# Editing a minibinder against a Schleiferiaceae sensory transduction regulator

Target, a sensory transduction regulator from Schleiferiaceae (possibly a single domain): MKNLNVIVLIFWVHLSFSARLNAQDPKLESQFKQIGIDYSYDQNGNRYKFIFDVGDGRTQLVLMNANTYDVAGTKIREIYSVAANTQNRTDYSQRTLFNLLEKNFNYKIGGWQMHGGEPPYQLQFAIRIPAYVDDDYLLELLIQAAREADQIEKELTGEDEF

Starting binder, 80 residues: MRRTRTLPDMEVTVRKSPKGVAYARIRFKNGSSGSSKDSRRSYFFKLLGPNGDYDEEDAARLRESLPRAYEAALELLAEV

Structure prediction before any mutation:
Amino acid sequence: MKNLNVIVLIFWVHLSFSARLNAQDPKLESQFKQIGIDYSYDQNGNRYKFIFDVGDGRTQLVLMNANTYDVAGTKIREIYSVAANTQNRTDYSQRTLFNLLEKNFNYKIGGWQMHGGEPPYQLQFAIRIPAYVDDDYLLELLIQAAREADQIEKELTGEDEF
Amino acid sequence: MRRTRTLPDMEVTVRKSPKGVAYARIRFKNGSSGSSKDSRRSYFFKLLGPNGDYDEEDAARLRESLPRAYEAALELLAEV
Repeated sequence: MKNLNVIVLIFWVHLSFSARLNAQDPKLESQFKQIGIDYSYDQNGNRYKFIFDVGDGRTQLVLMNANTYDVAGTKIREIYSVAANTQNRTDYSQRTLFNLLEKNFNYKIGGWQMHGGEPPYQLQFAIRIPAYVDDDYLLELLIQAAREADQIEKELTGEDEF
Repeated sequence: MRRTRTLPDMEVTVRKSPKGVAYARIRFKNGSSGSSKDSRRSYFFKLLGPNGDYDEEDAARLRESLPRAYEAALELLAEV
């Protein structure tokens, strides 16, 4: 206890926090390489990017935050993929949003969310997991995010923008 | 365990995990001048689930879209 003081603790927390926010995760990258998942790291967003082929000449971007957050002592990491964005939250019909909420009931993990405090507001399929999961589970979740987001993008826009 | 087969226009890799799950990974050849960004696309099809159960739905997607890759994947699956 005597070797900690408020100034030293605040500095240590800042240094640790900064390193976690803007650093590549060697453990995740080792896992991606062992599975054979192609990835890139976005330093500005502090996140991993995966481009998946989903058939019919279509592709889908999946994102995985490098940072984590604590929930009851468990480190949590978010995976997500964008299907659409809008300038106004009301641009999507209530029927569309209701259908996405209904789909959420049927997923065993993950679900649809609208992200953003400012335009553009994004419709995302998101999965929140413990920070490290086994190889098979990780790959399954990344593919699910790609396929779900691509299907909804196709249904709403008919495009392959994301 | 991992095995790769090179076809004229793609590579097919099958990996079986220690838990018995197996995926086929497809990598298209994009020529020598192709973009490294686009050539880093991941294309996966599940062949076996955690209990070694054959994943008929995903295997059918591979067969329908890439029949030569499907045949190679089955041969590789038998080797891993």

The binder's fourth strand paired with the target's backbone at Ile51 and Asp53. Beside it, the target presented a hydrophobic patch (Ile37, Phe52, Leu139, Ile143), bordered by Asp38, Asp53, Asp134, Asp135, Asp136, Glu140 and Arg147. All structures and binding outcomes were predicted from modelled interfaces, not measured. Below, edited residues are the binder's and their contact partners are the target's.

## Step 1: Ser42→Tyr

Ser42, on the fourth strand, hydrogen-bonded to the Asp38 backbone, packed against Phe52 and paired with Ile51 and Asp53. The variant was predicted to bind far worse. It had no reliable bound pose, perhaps because a rigid ring could not fit where the strands met.

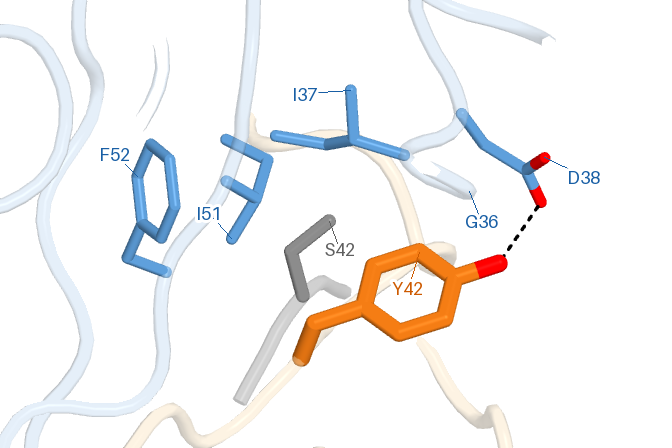
Ser42→Tyr near target Asp38, Ile51 and Phe52, with the old side chain gray, the new one orange and target residues blue. Throughout, dashed lines are the polar contacts of just the one model drawn; the discussion ignores those that don't recur across predictions.

## Step 2: Tyr23→Leu

Tyr23, on the third strand, lay against Leu139 and Ile143 and hydrogen-bonded to Glu140. The variant was a far worse predicted binder than the running best. Its placement was uncertain; leucine may have covered too little of the target helix.

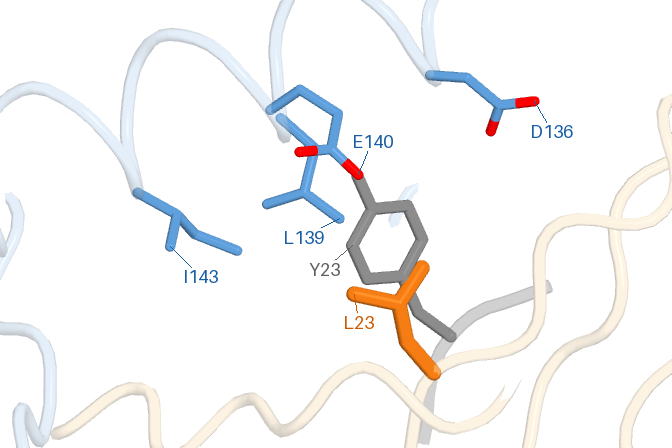
Tyr23→Leu beside target Leu139, Glu140 and Ile143.

## Step 3: Ser42→Ala/Tyr43→Ile/Phe44→Ala/Arg61→Glu

Following Ser42 along the strand, Tyr43 rested on Asp53, while Phe44 contacted the whole hydrophobic patch and bonded to Arg147 through its backbone. Arg61, in the second helix, sat near the like-charged Arg147. With these edits, the binder's modelled hold loosened sharply. No dependable pose emerged. Removing the Phe44 ring was a plausible cause, though no edit was isolated.

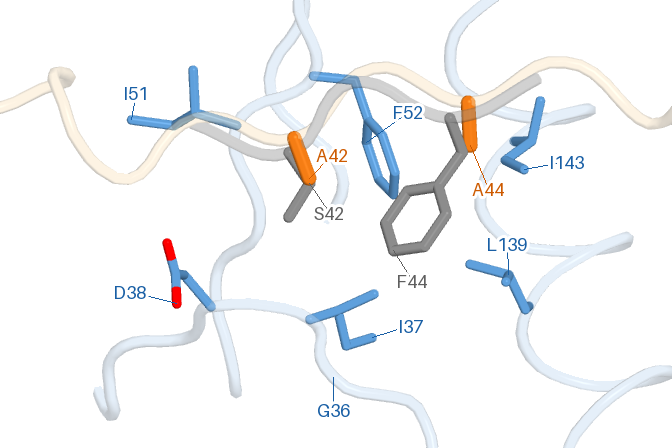
Phe44→Ala and Ser42→Ala near target Ile37, Asp38, Phe52 and Leu139.

## Step 4: Tyr23→Phe/Arg27→Gln/Tyr43→Leu/Phe44→Tyr

Arg27, on the third strand, formed a salt bridge with Asp38, and the three aromatics made the contacts described above. The predicted consequence for complex formation was a large loss. The model could not place this binder confidently. A lost charge pair or a hydroxyl pushed into the hydrophobic patch could have contributed.

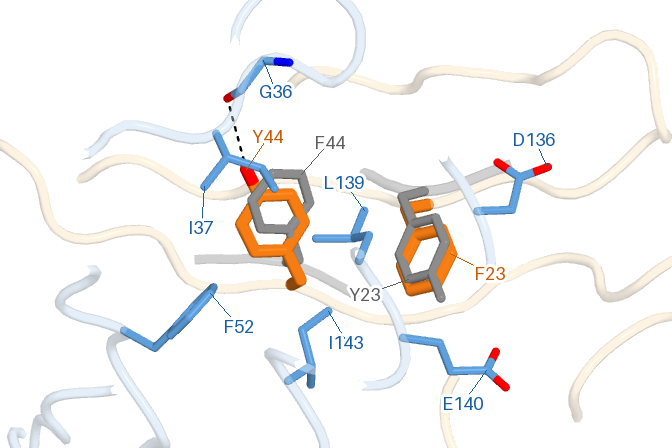
Phe44→Tyr and Tyr23→Phe near target Phe52, Leu139, Glu140 and Ile143.

## Step 5: Arg41→Met

Arg41, in the loop before the fourth strand, packed against Ile51 and formed a salt bridge with Asp53. By the model's reckoning, the variant was a much weaker binder. Met41 touched Ile51 and Thr59, but the salt bridge disappeared, as did the bond from binder Phe44 to target Arg147. A positive charge may suit this acidic edge better.

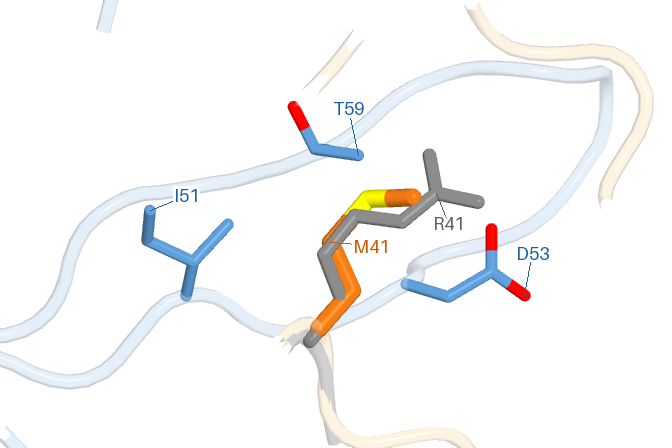
Arg41→Met beside target Ile51, Asp53 and Thr59.

## Step 6: Tyr43→Ser

Tyr43 packed against Asp53. The variant was predicted to bind about the same and was not retained. Ser43 hydrogen-bonded to Asp53, and binder Arg40 gained a salt bridge with target Asp38, possibly offsetting the lost packing.

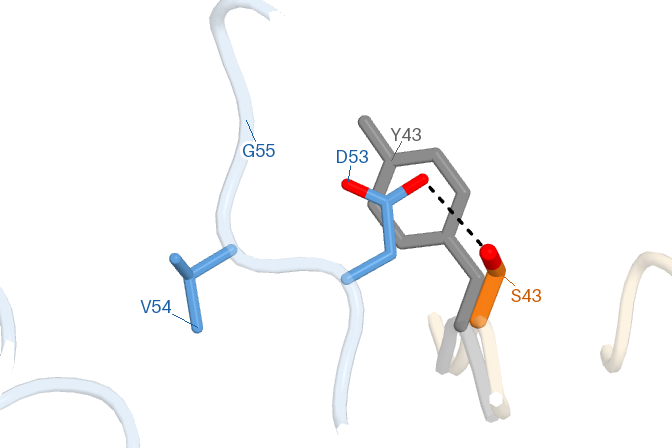
Tyr43→Ser beside target Asp53, Val54 and Gly55.

## Step 7: Arg2→Gln

Arg2, on the first strand, hydrogen-bonded to the Gln34 backbone. The variant was about as good a predicted binder as the running best, which stayed in place. Gln2 made no lasting contact, suggesting a dispensable position, and binder Ser17, Arg25 and Arg27 shifted their contacts. The Arg41 salt bridge and Phe44 backbone bond also vanished here, so their loss did not fully explain step 5.

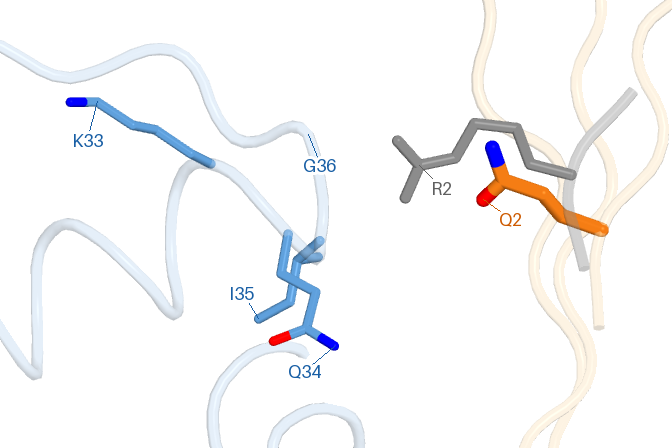
Arg2→Gln near target Lys33, Gln34 and Ile35.

## Step 8: Arg15→Tyr/Arg25→Gln/Arg27→Leu/Lys37→Arg

Arg15 and Arg27 formed salt bridges with Asp135 and Asp38, respectively. Arg25 packed against Gly36 and bonded to its backbone, and Lys37 grazed Ile51. With these edits, the predicted hold loosened greatly. No reliable pose was found, plausibly because three positive charges had been removed opposite an acidic surface.

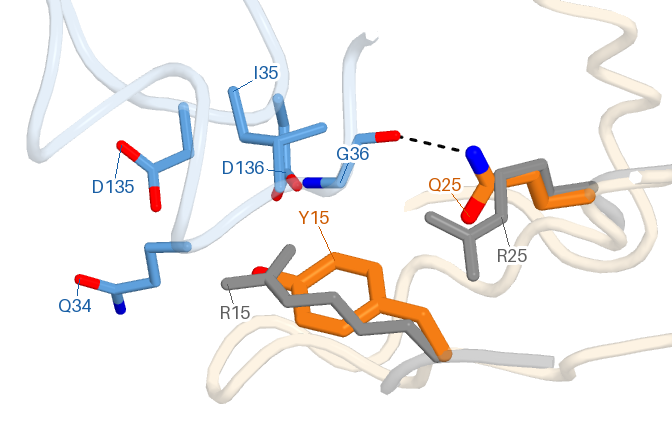
Arg15→Tyr and Arg25→Gln near target Gly36, Asp135 and Asp136.

## Step 9: Phe44→Ile

Phe44 packed against Ile37, Phe52, Leu139 and Ile143. The computed effect on binding was a large loss. Ile44 kept the aliphatic contacts but missed Phe52 and lacked the backbone bond to Arg147. Binder Tyr23 also lost Ile143, although Arg41 gained Thr59. Hydrophobicity alone was apparently insufficient without the reach of the phenyl ring.

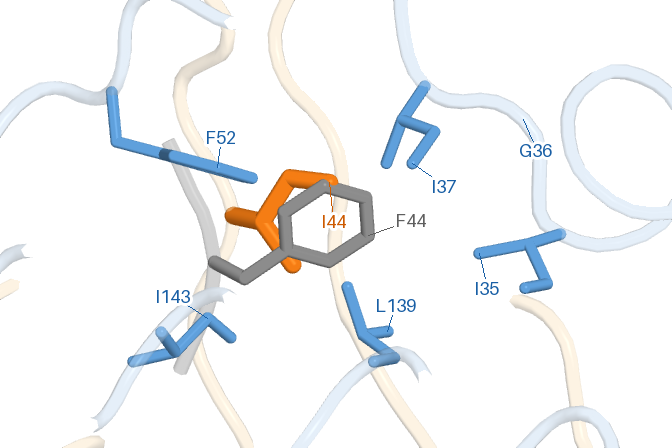
Phe44→Ile among target Ile37, Phe52, Leu139 and Ile143.

## Step 10: Ser42→Val

Ser42 combined strand pairing with a hydrogen bond to the Asp38 backbone. The model rated the variant a far weaker binder. Val42 preserved the pairing and packed against Ile37, Asp38 and Phe52, but could not make that bond. The position probably needed a well-placed polar group.

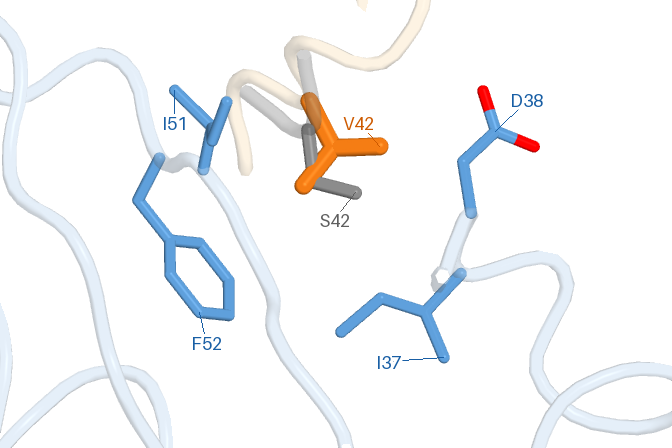
Ser42→Val beside target Ile37, Asp38 and Phe52.

## Step 11: Lys19→Leu/Tyr23→Arg/Phe28→Leu/Arg40→Lys

Lys19, in a loop, formed a salt bridge with Asp134, and Tyr23 covered Leu139 and Ile143. Phe28 brushed Asp53, and Arg40 brushed Asp38 and Ile51. The variant was predicted to bind worse. Arg23 paired with Asp136 and Glu140 and kept Leu139 but lost Ile143. Leu19 gave up the Asp134 bridge, and binder Phe44 lost Ile37. The new charge pairs seemingly did not repay these combined losses.

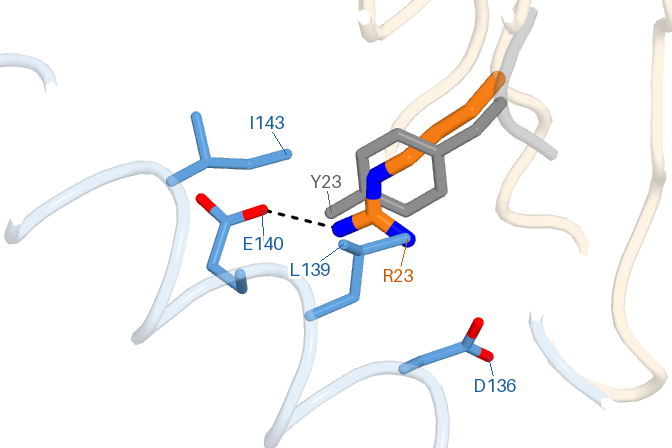
Tyr23→Arg beside target Asp136, Leu139, Glu140 and Ile143.

## Step 12: Tyr23→Trp

Tyr23 packed against Leu139 and Ile143, with a hydrogen bond to Glu140. The variant was a better predicted binder and became the running best. Trp23 packed against all three residues without that bond. Together with the leucine result, this suggested that broad aromatic coverage mattered more than the hydroxyl.

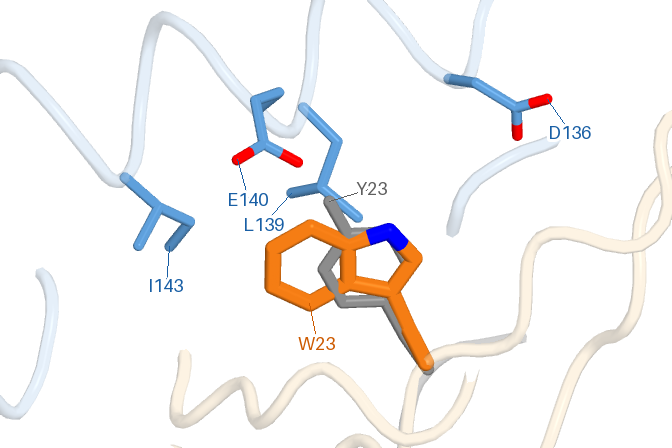
Tyr23→Trp beside target Leu139, Glu140 and Ile143.

## Step 13: Asp58→Phe

Asp58, in the second helix, formed a salt bridge with Arg147. With this edit, the modelled hold loosened, and the Trp23 design remained the running best. Phe58 packed against Arg147, apparently a poor substitute for an opposite charge.

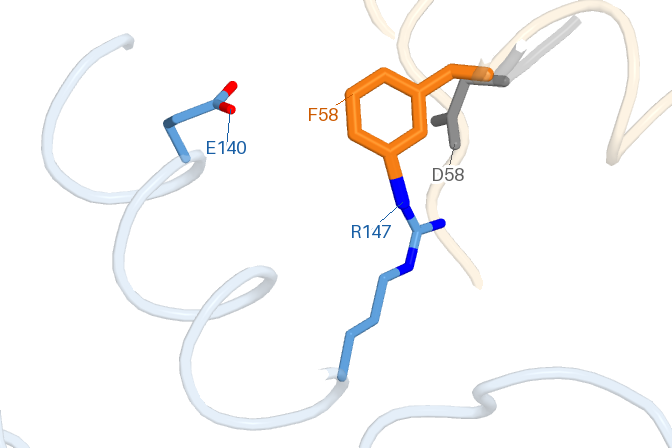
Asp58→Phe near target Glu140 and Arg147.

## Step 14: Ser42→Gln

Ser42 bonded to the Asp38 backbone and touched Phe52. The predicted consequence was a gain in binding, and the edit was carried forward with Trp23. Gln42 kept those contacts and the strand pairing while adding packing against Asp38. Binder Arg25 gained a salt bridge to Asp38, and binder Phe28 and Arg41 packed against Asp53, the latter leaving Ile51. Glutamine probably combined the hydrogen bond that valine lacked with the flexibility that tyrosine lacked.

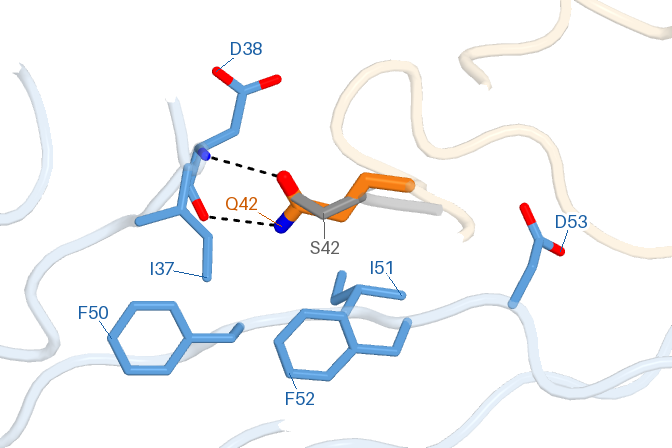
Ser42→Gln beside target Asp38, Ile51, Phe52 and Asp53.

## Step 15: Arg25→Lys/Arg27→Lys/Arg40→Leu/Asp58→Glu

Arg25 and Arg27 both paired with Asp38, and Arg25 also bonded to the Gly36 backbone. Arg40, in the first helix, bonded to the Tyr39 backbone, and Asp58 paired with Arg147. By the model's reckoning, the variant was a stronger binder, and all four edits were retained. Lys25, Lys27 and Glu58 preserved their predecessors' contacts, while Leu40 packed against Asp38, Tyr39 and Ile51. Binder Phe28 and Arg41 no longer packed against Asp53. The added nonpolar contact may have helped, but no edit could be credited alone.

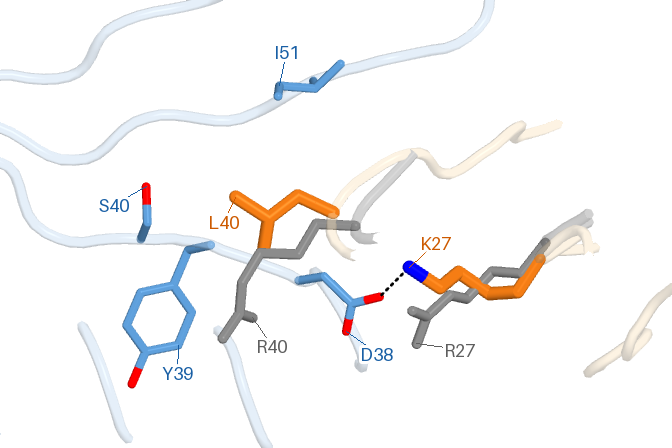
Arg40→Leu and Arg27→Lys near target Asp38, Tyr39 and Ile51.

## The final design

The best design overall carried Tyr23→Trp/Arg25→Lys/Arg27→Lys/Arg40→Leu/Ser42→Gln/Asp58→Glu. It had a confidently modelled interface and was predicted to bind far better than the start.

Final binder: MRRTRTLPDMEVTVRKSPKGVAWAKIKFKNGSSGSSKDSLRQYFFKLLGPNGDYDEEEAARLRESLPRAYEAALELLAEV

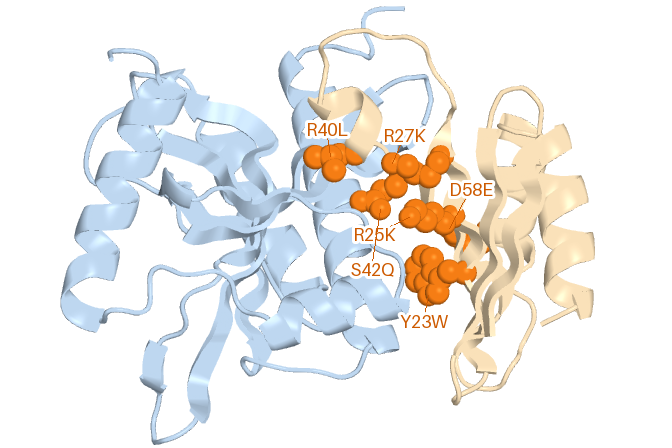
The final complex, with the target pale blue, the binder pale orange and side chains that differ from the start as orange spheres.

## What the target wants from a binder

The predictions favored a strand paired with target Ile51 and Asp53, with aromatic cover for the adjacent hydrophobic patch: phenylalanine at binder position 44 and tryptophan at 23. Binder position 42 did best with glutamine, a flexible polar side chain able to bond to the target's Asp38 backbone.

Around this core, they favored arginine at binder position 41 and an acid at 58, opposite target Arg147. Positive residues at 15, 19, 25 and 27, facing target aspartates, and leucine at 40 were supported only by combined edits. Positions 2 and 43 each tolerated a polar replacement.

The changes to avoid, according to the predictions, were leucine at 23, isoleucine at 44, valine or tyrosine at 42, and nonpolar replacements for the charges at 41 and 58.